Study notes: what helps a minibinder hold the target YwzG

The target is YwzG, a putative DNA-binding protein from Euryarchaeota; the sequence shown may be one domain of it.

Target sequence: MSSIFERFEKEMRRGAIQVALMCLLEEEHYGYEITKSLKNSGLKVEEGTLYPLLRRLEKDELLSSRWDTGDSRPRKYYAVTEYGKGVRENWLEFFKSINGSVEEFETNLKNGKGD

The site combines target helix residues (G31, Y32, T35, E47, G48, Y51, P52, R55), strand residues (W67, R75, K76, Y78) and loop residues (Y30, K44, E46, S72, R73, P74). It is rich in aromatic rings, with positive charge at R55, R73 and R75 and negative charge at E46 and E47.

The binder is a 64-residue, three-helix minibinder. Each step applies mutations to the reference, the best design so far, which is replaced only by a design predicted to be better. Structures and outcomes alike are computed: a model builds each interface, and its effect on binding is predicted by scoring that model, not by measurement.

Starting binder: DPLAEFVSDAFELAAHAEDDPDEITPAQLAYAKRLYRELNRSKTDTRKIREAKRMLRDAIRELQ

Predicted structure:
């Protein structure tokens, strides 16, 4: 059974993964390359979760994609759209705001009085 | 790792086929069949490989 901390971590990771994808895909990447980049950044996502998420972001027009059929192996490349860049900015500001709020409460706890 | 990349491609193709089957090209269907053969040849039998095989089999059946 998941611990309480594992549940909290999962909730936070879901949001972080979407923002990370929008940042990573400023430059074009294909699926397997994306999985490796997320793993290397400590945000590993199972393929069964990642690809449906990419498809949802594509359907929401936050990402665009193209198939490269020039090799013996078809590859689908993803990139953030101009619309997605705008939404990404809002999400980054939101995360910054939330982090600032949490830090404020943490500081008050440690000091007993405000800075 | 070629096996990990085959598994990744399988999940990607299956997700596309489930959502937009009409957009799967003949080349993509041929690739799905090749991936299925490669995964069936593997002696490695992980949960992820079994799931990838199942997803490919289902996608190929629906697209043919």
């Amino acid at each position: 059974m998941s611990s309480i901390f594992e549940r909290f971590e999962k909730e936070m990771r879901r949001g972080a993964i979407q923002v990370a994808l929008m940042c990573l895909l400023e430059e074009e990447h294909y699926g397997y390359e994306i999985t490796k980049s997320l793993k290397n950044s400590g945000l590993k996502v199972e393929e069964g979760t990642l690809y449906p998420l990419l498809r949802r972001l594509e359907k929401d027009e936050l990402l665009s994609s193209r198939w490269d059929t020039g090799d013996s192996r078809p590859r689908k490349y993803y990139a953030v759209t101009e619309y997605g860049k705008g939404v990404r900015e809002n999400w980054l500001e939101f995360f910054k705001s939330i982090n600032g709020s949490v830090e404020e409460f943490e500081t008050n706890l440690k000091n007993g009085k405000g800075d | 790792d070629p096996l990990a990349e085959f598994v990744s491609d399988a999940f990607e193709l299956a997700a596309h086929a489930e959502d937009d089957p009409d957009e799967i090209t003949p080349a993509q269907l041929a690739y799905a069949k090749r991936l299925y053969r490669e995964l069936n040849r593997s002696k490695t039998d992980t949960r992820k490989i079994r799931e990838a095989k199942r997803m490919l089999r289902d996608a190929i059946r629906e697209l043919q």

Problem: How does F11G/A15L/D20Y alter the way the binder recognises the target? In helix 1, F11 lies against target E47, G48 and Y51, and A15 against target Y51. D20, in the loop that follows, forms a salt bridge with target R55.

Solution: Recognition is predicted to worsen greatly, so the reference stays. The model finds no arrangement it trusts, so the new contacts can't be read. Swapping a large aromatic ring for glycine probably contributes, though the three mutations can't be separated.

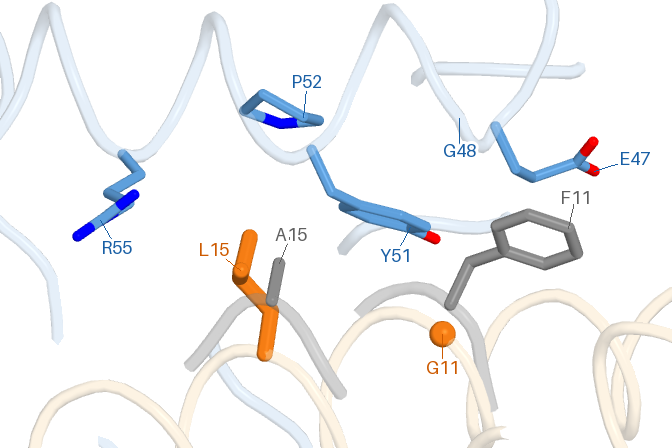
Close-up of F11G and A15L, with the old side chains gray, the new ones orange and target residues E47, G48, Y51, P52 and R55 blue. These views use one predicted model apiece and draw its polar contacts as dashes; the discussion ignores those that don't recur across predictions.

Problem: Does F11Y/D19E/Y31F help or hurt? F11 sits against target E47, G48 and Y51. D19, late in helix 1, pairs with target R55 and K59. Y31, in helix 2, covers target R73 and P74.

Solution: It hurts, by prediction, and the reference is kept. Y11 and F31 keep their predecessors' contacts, but E19 only lies against target R55, without a salt bridge. A4 and A15 also lose their contacts with target Y32 and Y51. The lost charge pairing may matter, but no single mutation can be blamed.

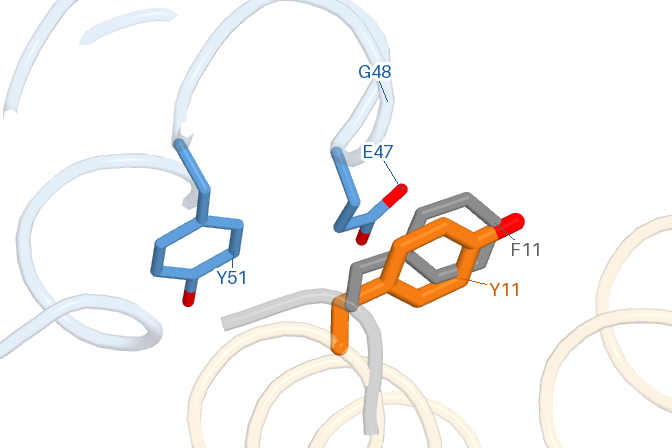
Close-up of F11Y with target residues E47, G48 and Y51.

Problem: I'm curious whether D1N/E5K/D19E is predicted to hold the target more firmly than the reference does. D1 only grazes target Y32. E5, in helix 1, touches target Y32 and R73 and forms salt bridges with R73 and R75. D19 pairs with target R55 and K59.

Solution: No, much less firmly, according to the prediction; the reference stands. K5 still touches target Y32 but now brings positive charge close to target R73. E19 keeps a salt bridge with target K59 only. Losing the acid at position 5 is a likely factor, not a proven one.

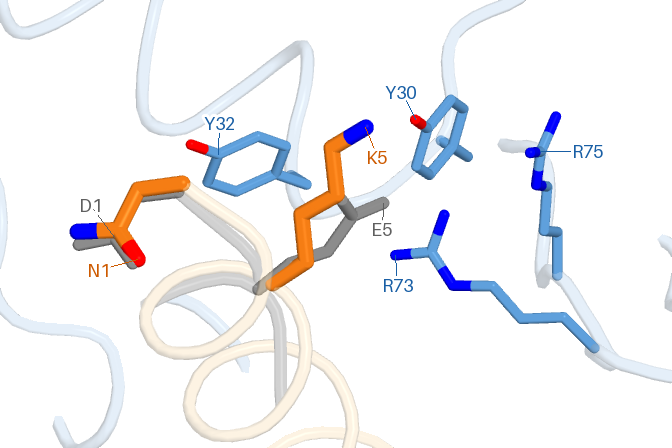
Close-up of D1N and E5K with target residues Y30, Y32, R73 and R75.

Problem: Can you tell me whether A4L/S8T/D9Y improves or worsens binding to the target? All three positions are in helix 1. A4 rests on target Y32, S8 touches Y32 and hydrogen-bonds to Y51, and D9 comes only marginally near R73.

Solution: It is predicted to worsen it greatly, and the reference is unchanged. The modelled interface is too uncertain to read. All three new side chains are bulkier, so crowding is a reasonable guess.

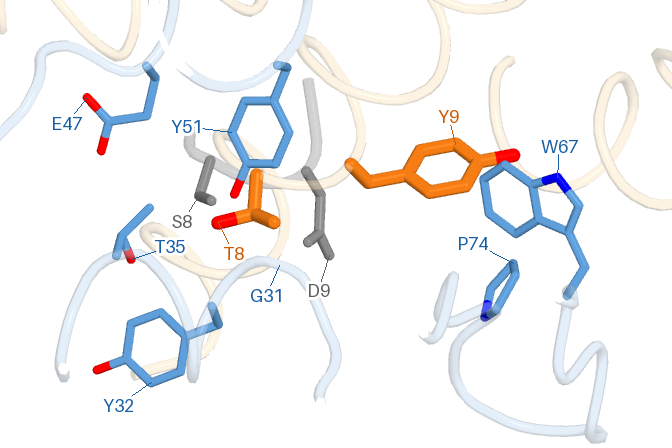
Close-up of S8T and D9Y with target residues G31, Y32, T35, E47, Y51, W67 and P74.

Problem: How does E12P/D19G/K48L alter recognition of the target? E12, in helix 1, lies on target Y51 and hydrogen-bonds to Y78. D19 pairs with target R55 and K59, and K48, in helix 3, with target E46 and E47.

Solution: Recognition is expected to be far worse, and the reference remains. No reliable placement emerges. Proline tends to disrupt a helix, which may be part of the trouble, but two charged side chains disappear as well.

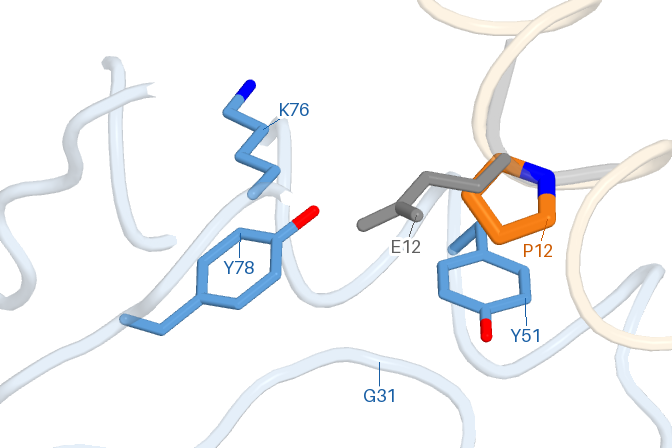
Close-up of E12P, laid onto the earlier design's pose, with target residues G31, Y51, K76 and Y78.

Problem: Does F11L/Q28W/K48Y help or hurt? F11 covers target E47, G48 and Y51; Q28, in helix 2, sits on target W67; K48 forms salt bridges with target E46 and E47.

Solution: It hurts badly in the prediction, so the reference carries on. The model again offers no dependable pose. K48Y removes a positive charge that faces two acids, a plausible cost, but the mutations aren't tested apart.

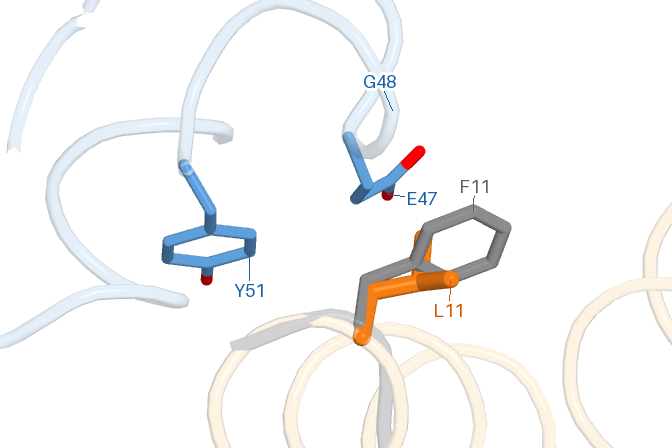
Close-up of F11L, laid onto the earlier design's pose, with target residues E47, G48 and Y51.

Problem: I'm curious whether Y31I/R34N is predicted to hold the target more firmly than the reference. Both positions are in helix 2. Y31 lies against target R73 and P74, while R34 is only marginally in touch with target S72.

Solution: No, the prediction is for less firm binding, and the reference stays. I31 keeps target P74 but loses R73, and N34 has no steady contact. The likely reason is that isoleucine offers less surface than an aromatic ring.

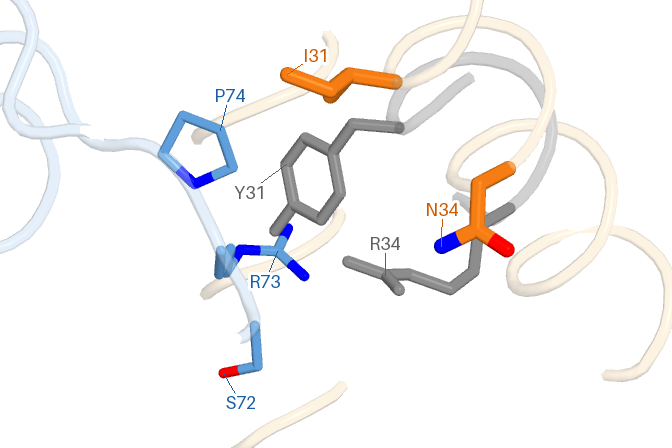
Close-up of Y31I and R34N with target residues S72, R73 and P74.

Problem: Can you tell me whether E5Q/L13V improves or worsens binding? E5 touches target Y32 and R73 and pairs with R73 and R75. L13, also in helix 1, has no steady target contact.

Solution: It worsens it greatly, by prediction; the reference is retained. Q5 keeps target Y32 but loses both arginines, and V13 still touches nothing steadily. Glutamine is neutral, so the lost charge pairing is the likeliest cause.

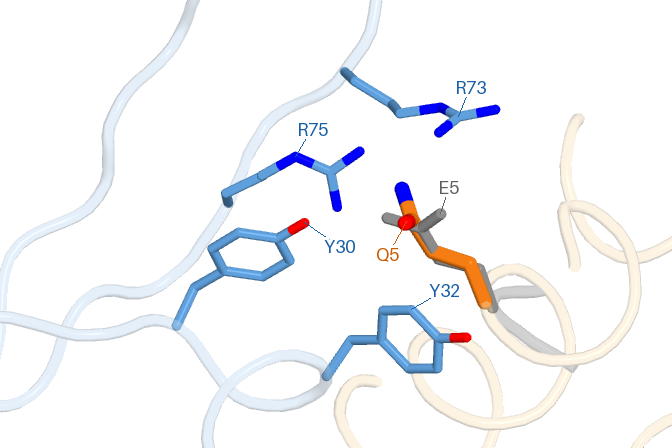
Close-up of E5Q with target residues Y30, Y32, R73 and R75.

Problem: How does A4M/E5R/Q28L alter recognition? A4 rests on target Y32, E5 pairs with target R73 and R75, and Q28 sits on target W67.

Solution: Recognition is predicted to be about unchanged, so the reference isn't replaced. M4 still meets target Y32, and L28 touches P74 as well as W67. R5 sits near target R73 and R75 despite sharing their charge. The added nonpolar contact may offset that, but the contacts don't settle it.

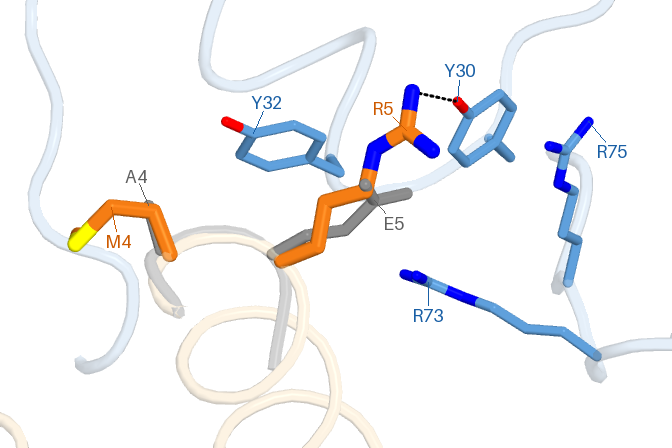
Close-up of A4M and E5R with target residues Y30, Y32, R73 and R75.

Problem: Does E5T/D20E help or hurt? E5 provides the salt bridges to target R73 and R75, and D20 the one to target R55.

Solution: It hurts severely, the prediction says, and the reference holds. E20 preserves the salt bridge with target R55, whereas T5 just grazes Y32 and R73. Threonine is short and uncharged, so position 5 is the more likely source of the loss.

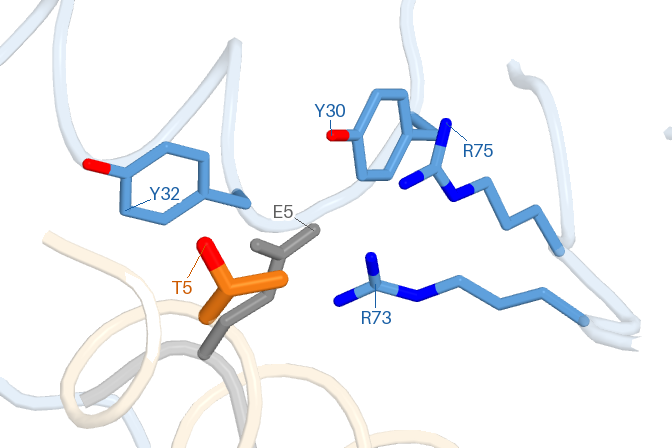
Close-up of E5T with target residues Y30, Y32, R73 and R75.

Problem: I'm curious whether A4V/A15P/D20E is predicted to grip the target more firmly than the reference. A4 rests on target Y32, A15 on target Y51, and D20 pairs with target R55.

Solution: No, far less firmly, as predicted, and the reference persists. The pose can't be trusted. Proline inside helix 1 is a probable contributor, since it fits poorly within a helix.

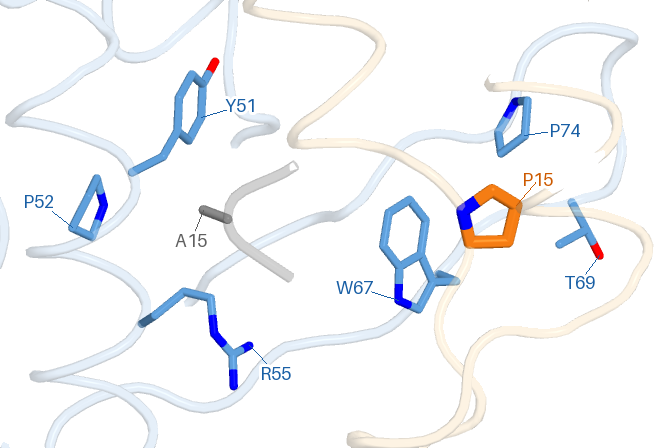
Close-up of A15P, laid onto the earlier design's pose, with target residues Y51, P52, R55, W67, T69 and P74.

Problem: Can you tell me whether A4V/E12L/Y31L improves or worsens binding? A4 rests on target Y32, E12 touches Y51 and hydrogen-bonds to Y78, and Y31 covers R73 and P74.

Solution: It is predicted to worsen it greatly; the reference stays. No clear interface can be read. Leucine can't replace the hydrogen bond from E12, one possible reason among three mutations.

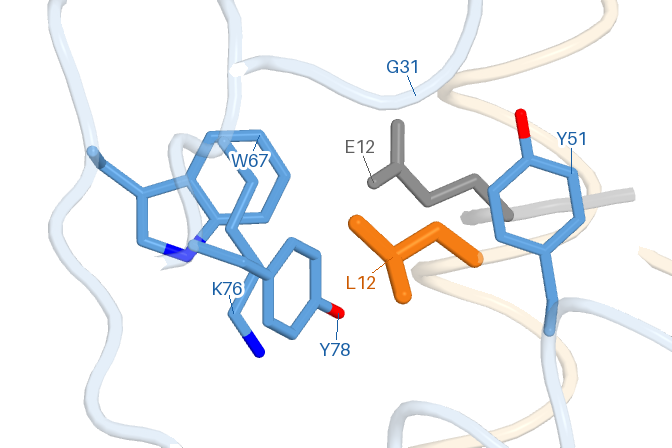
Close-up of E12L with target residues G31, Y51, W67, K76 and Y78.

Problem: How does A4Q/L13I/Y31F alter recognition? A4 rests on target Y32, L13 has no steady contact, and Y31 lies on target R73 and P74.

Solution: Recognition is predicted to worsen, and the reference is kept. I13 gains target W67 and F31 keeps both of its partners, but Q4 only brushes Y32 and E47. Elsewhere, A15 loses target Y51 and Q28 loses W67. These losses may outweigh the gain, though the cause isn't isolated.

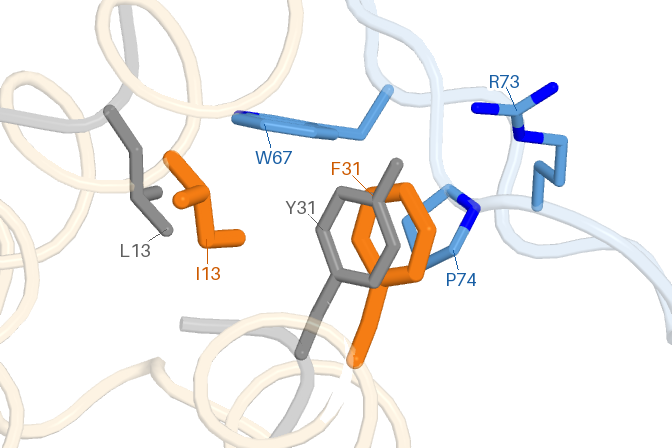
Close-up of L13I and Y31F with target residues W67, R73 and P74.

Problem: Does E12Q/D19F help or hurt? E12 touches target Y51 and hydrogen-bonds to Y78. D19 forms salt bridges with target R55 and K59.

Solution: It helps, by prediction, and both mutations pass into the new reference. Q12 keeps its earlier contacts and adds target K76. F19 gives up the salt bridges but lies against target P52 and R55. An aromatic ring can suit that surface, though the credit can't be divided.

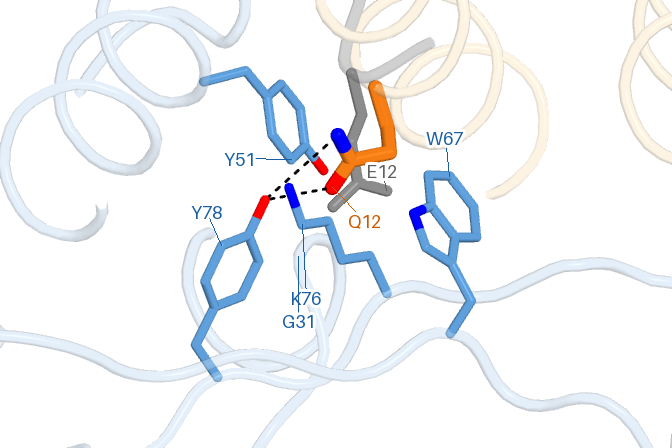
Close-up of E12Q with target residues G31, Y51, W67, K76 and Y78.

Problem: I'm curious whether E5M/Q12T/H16T is predicted to hold the target more firmly than this new reference. E5 now also hydrogen-bonds to target Y30, besides pairing with R73 and R75. Q12 touches target Y51 and K76 and hydrogen-bonds to Y78. H16, in helix 1, lies on target W67.

Solution: No, much less firmly in the prediction, so the reference from the previous step stays. The pose is unreliable. Methionine can't pair with the arginines, which probably costs something, but three contact positions change together.

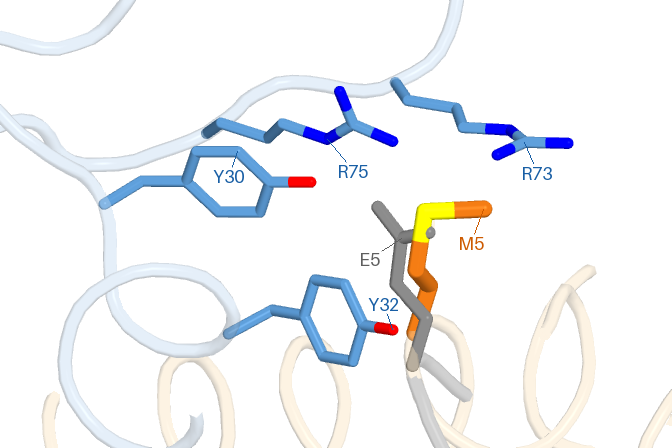
Close-up of E5M with target residues Y30, Y32, R73 and R75.

Problem: Can you tell me whether F6Y/Q12E/A15D improves or worsens binding? F6 scarcely meets target R73, Q12 touches Y51 and K76 and hydrogen-bonds to Y78, and A15 is only just in reach of Y51.

Solution: It is predicted to improve it, and all three mutations join the reference, returning position 12 to glutamate. D15 now touches target Y51 and R55 and forms a salt bridge with R55. E12 keeps Y51 and Y78 but drops K76, and Y6 changes little. The new charge pairing is the likeliest reason, though not an isolated one.

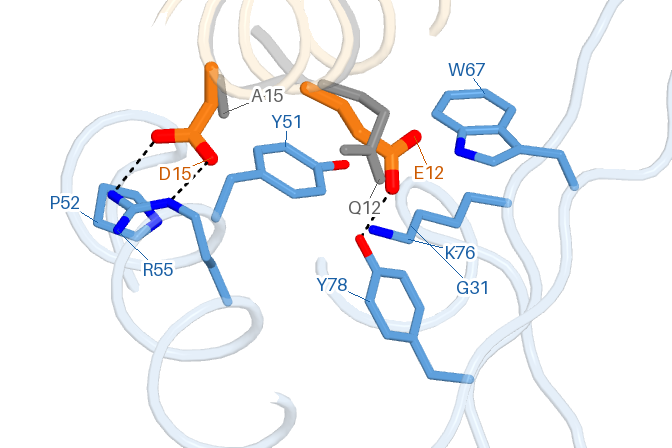
Close-up of Q12E and A15D with target residues G31, Y51, P52, R55, W67, K76 and Y78.

Problem: How does A4N/S8D/F19K alter recognition? A4 rests on target Y32, S8 touches Y32 and hydrogen-bonds to Y51, and F19 lies against R55.

Solution: Recognition is predicted to be far worse, and the reference stands. D8 gains a hydrogen bond to target T35 but sits near E47, while K19 sits near R55. Both pairs share a charge, so repulsion is a likely cause.

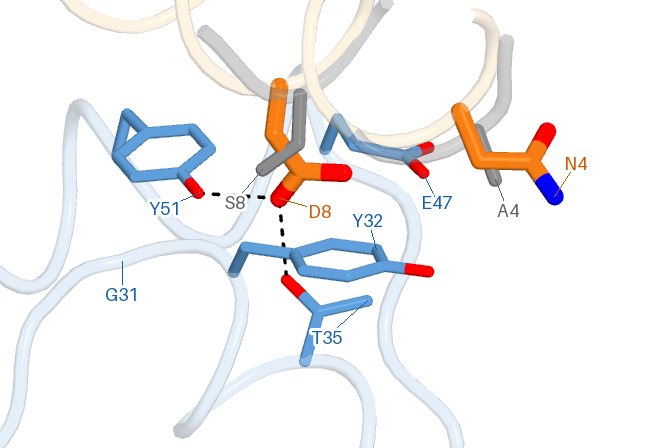
Close-up of A4N and S8D with target residues G31, Y32, T35, E47 and Y51.

The best design overall is therefore the one carrying F6Y/A15D/D19F relative to the start, and it is predicted to bind far better than the start does.

Final binder: DPLAEYVSDAFELADHAEFDPDEITPAQLAYAKRLYRELNRSKTDTRKIREAKRMLRDAIRELQ

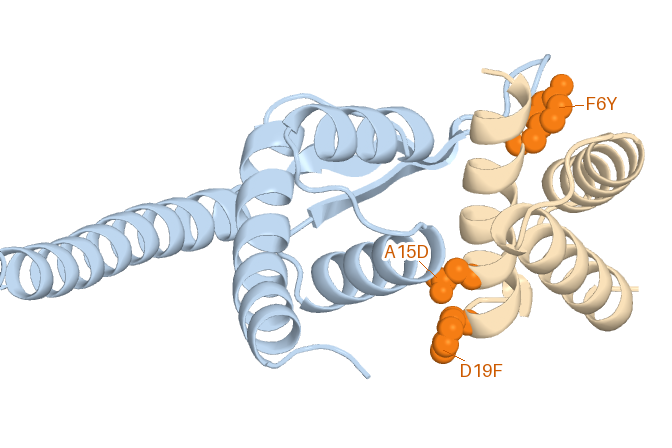
The whole final complex, with the target pale blue, the binder pale orange and the side chains that differ from the start shown as orange spheres.

What does this target want from a binder? The predictions favor a first helix that carries most of the interface. At position 5 they favor an acid facing target R73 and R75: lysine, glutamine, threonine and methionine all accompany large losses, and only arginine, in company, comes out even. Position 11 favors phenylalanine against target E47, G48 and Y51, as no replacement tried there succeeds. Position 12 suits a polar side chain that reaches target Y78; glutamate and glutamine both appear in improved designs. Near target R55, aspartate at 15 and phenylalanine at 19 look favorable, though each arrived with other mutations.

Small residues at 4 and 8 suit the surface around target Y32, although methionine at 4 is tolerated in one combination. In helix 2, tyrosine at 31 is the safest choice over target R73 and P74. In helix 3, lysine at 48 answers target E46 and E47. The predictions advise against proline in helix 1, added positive charge near R55, and loss of the acid at position 5. Because most mutations were tested together, these are leads to test singly, and real binding remains unknown.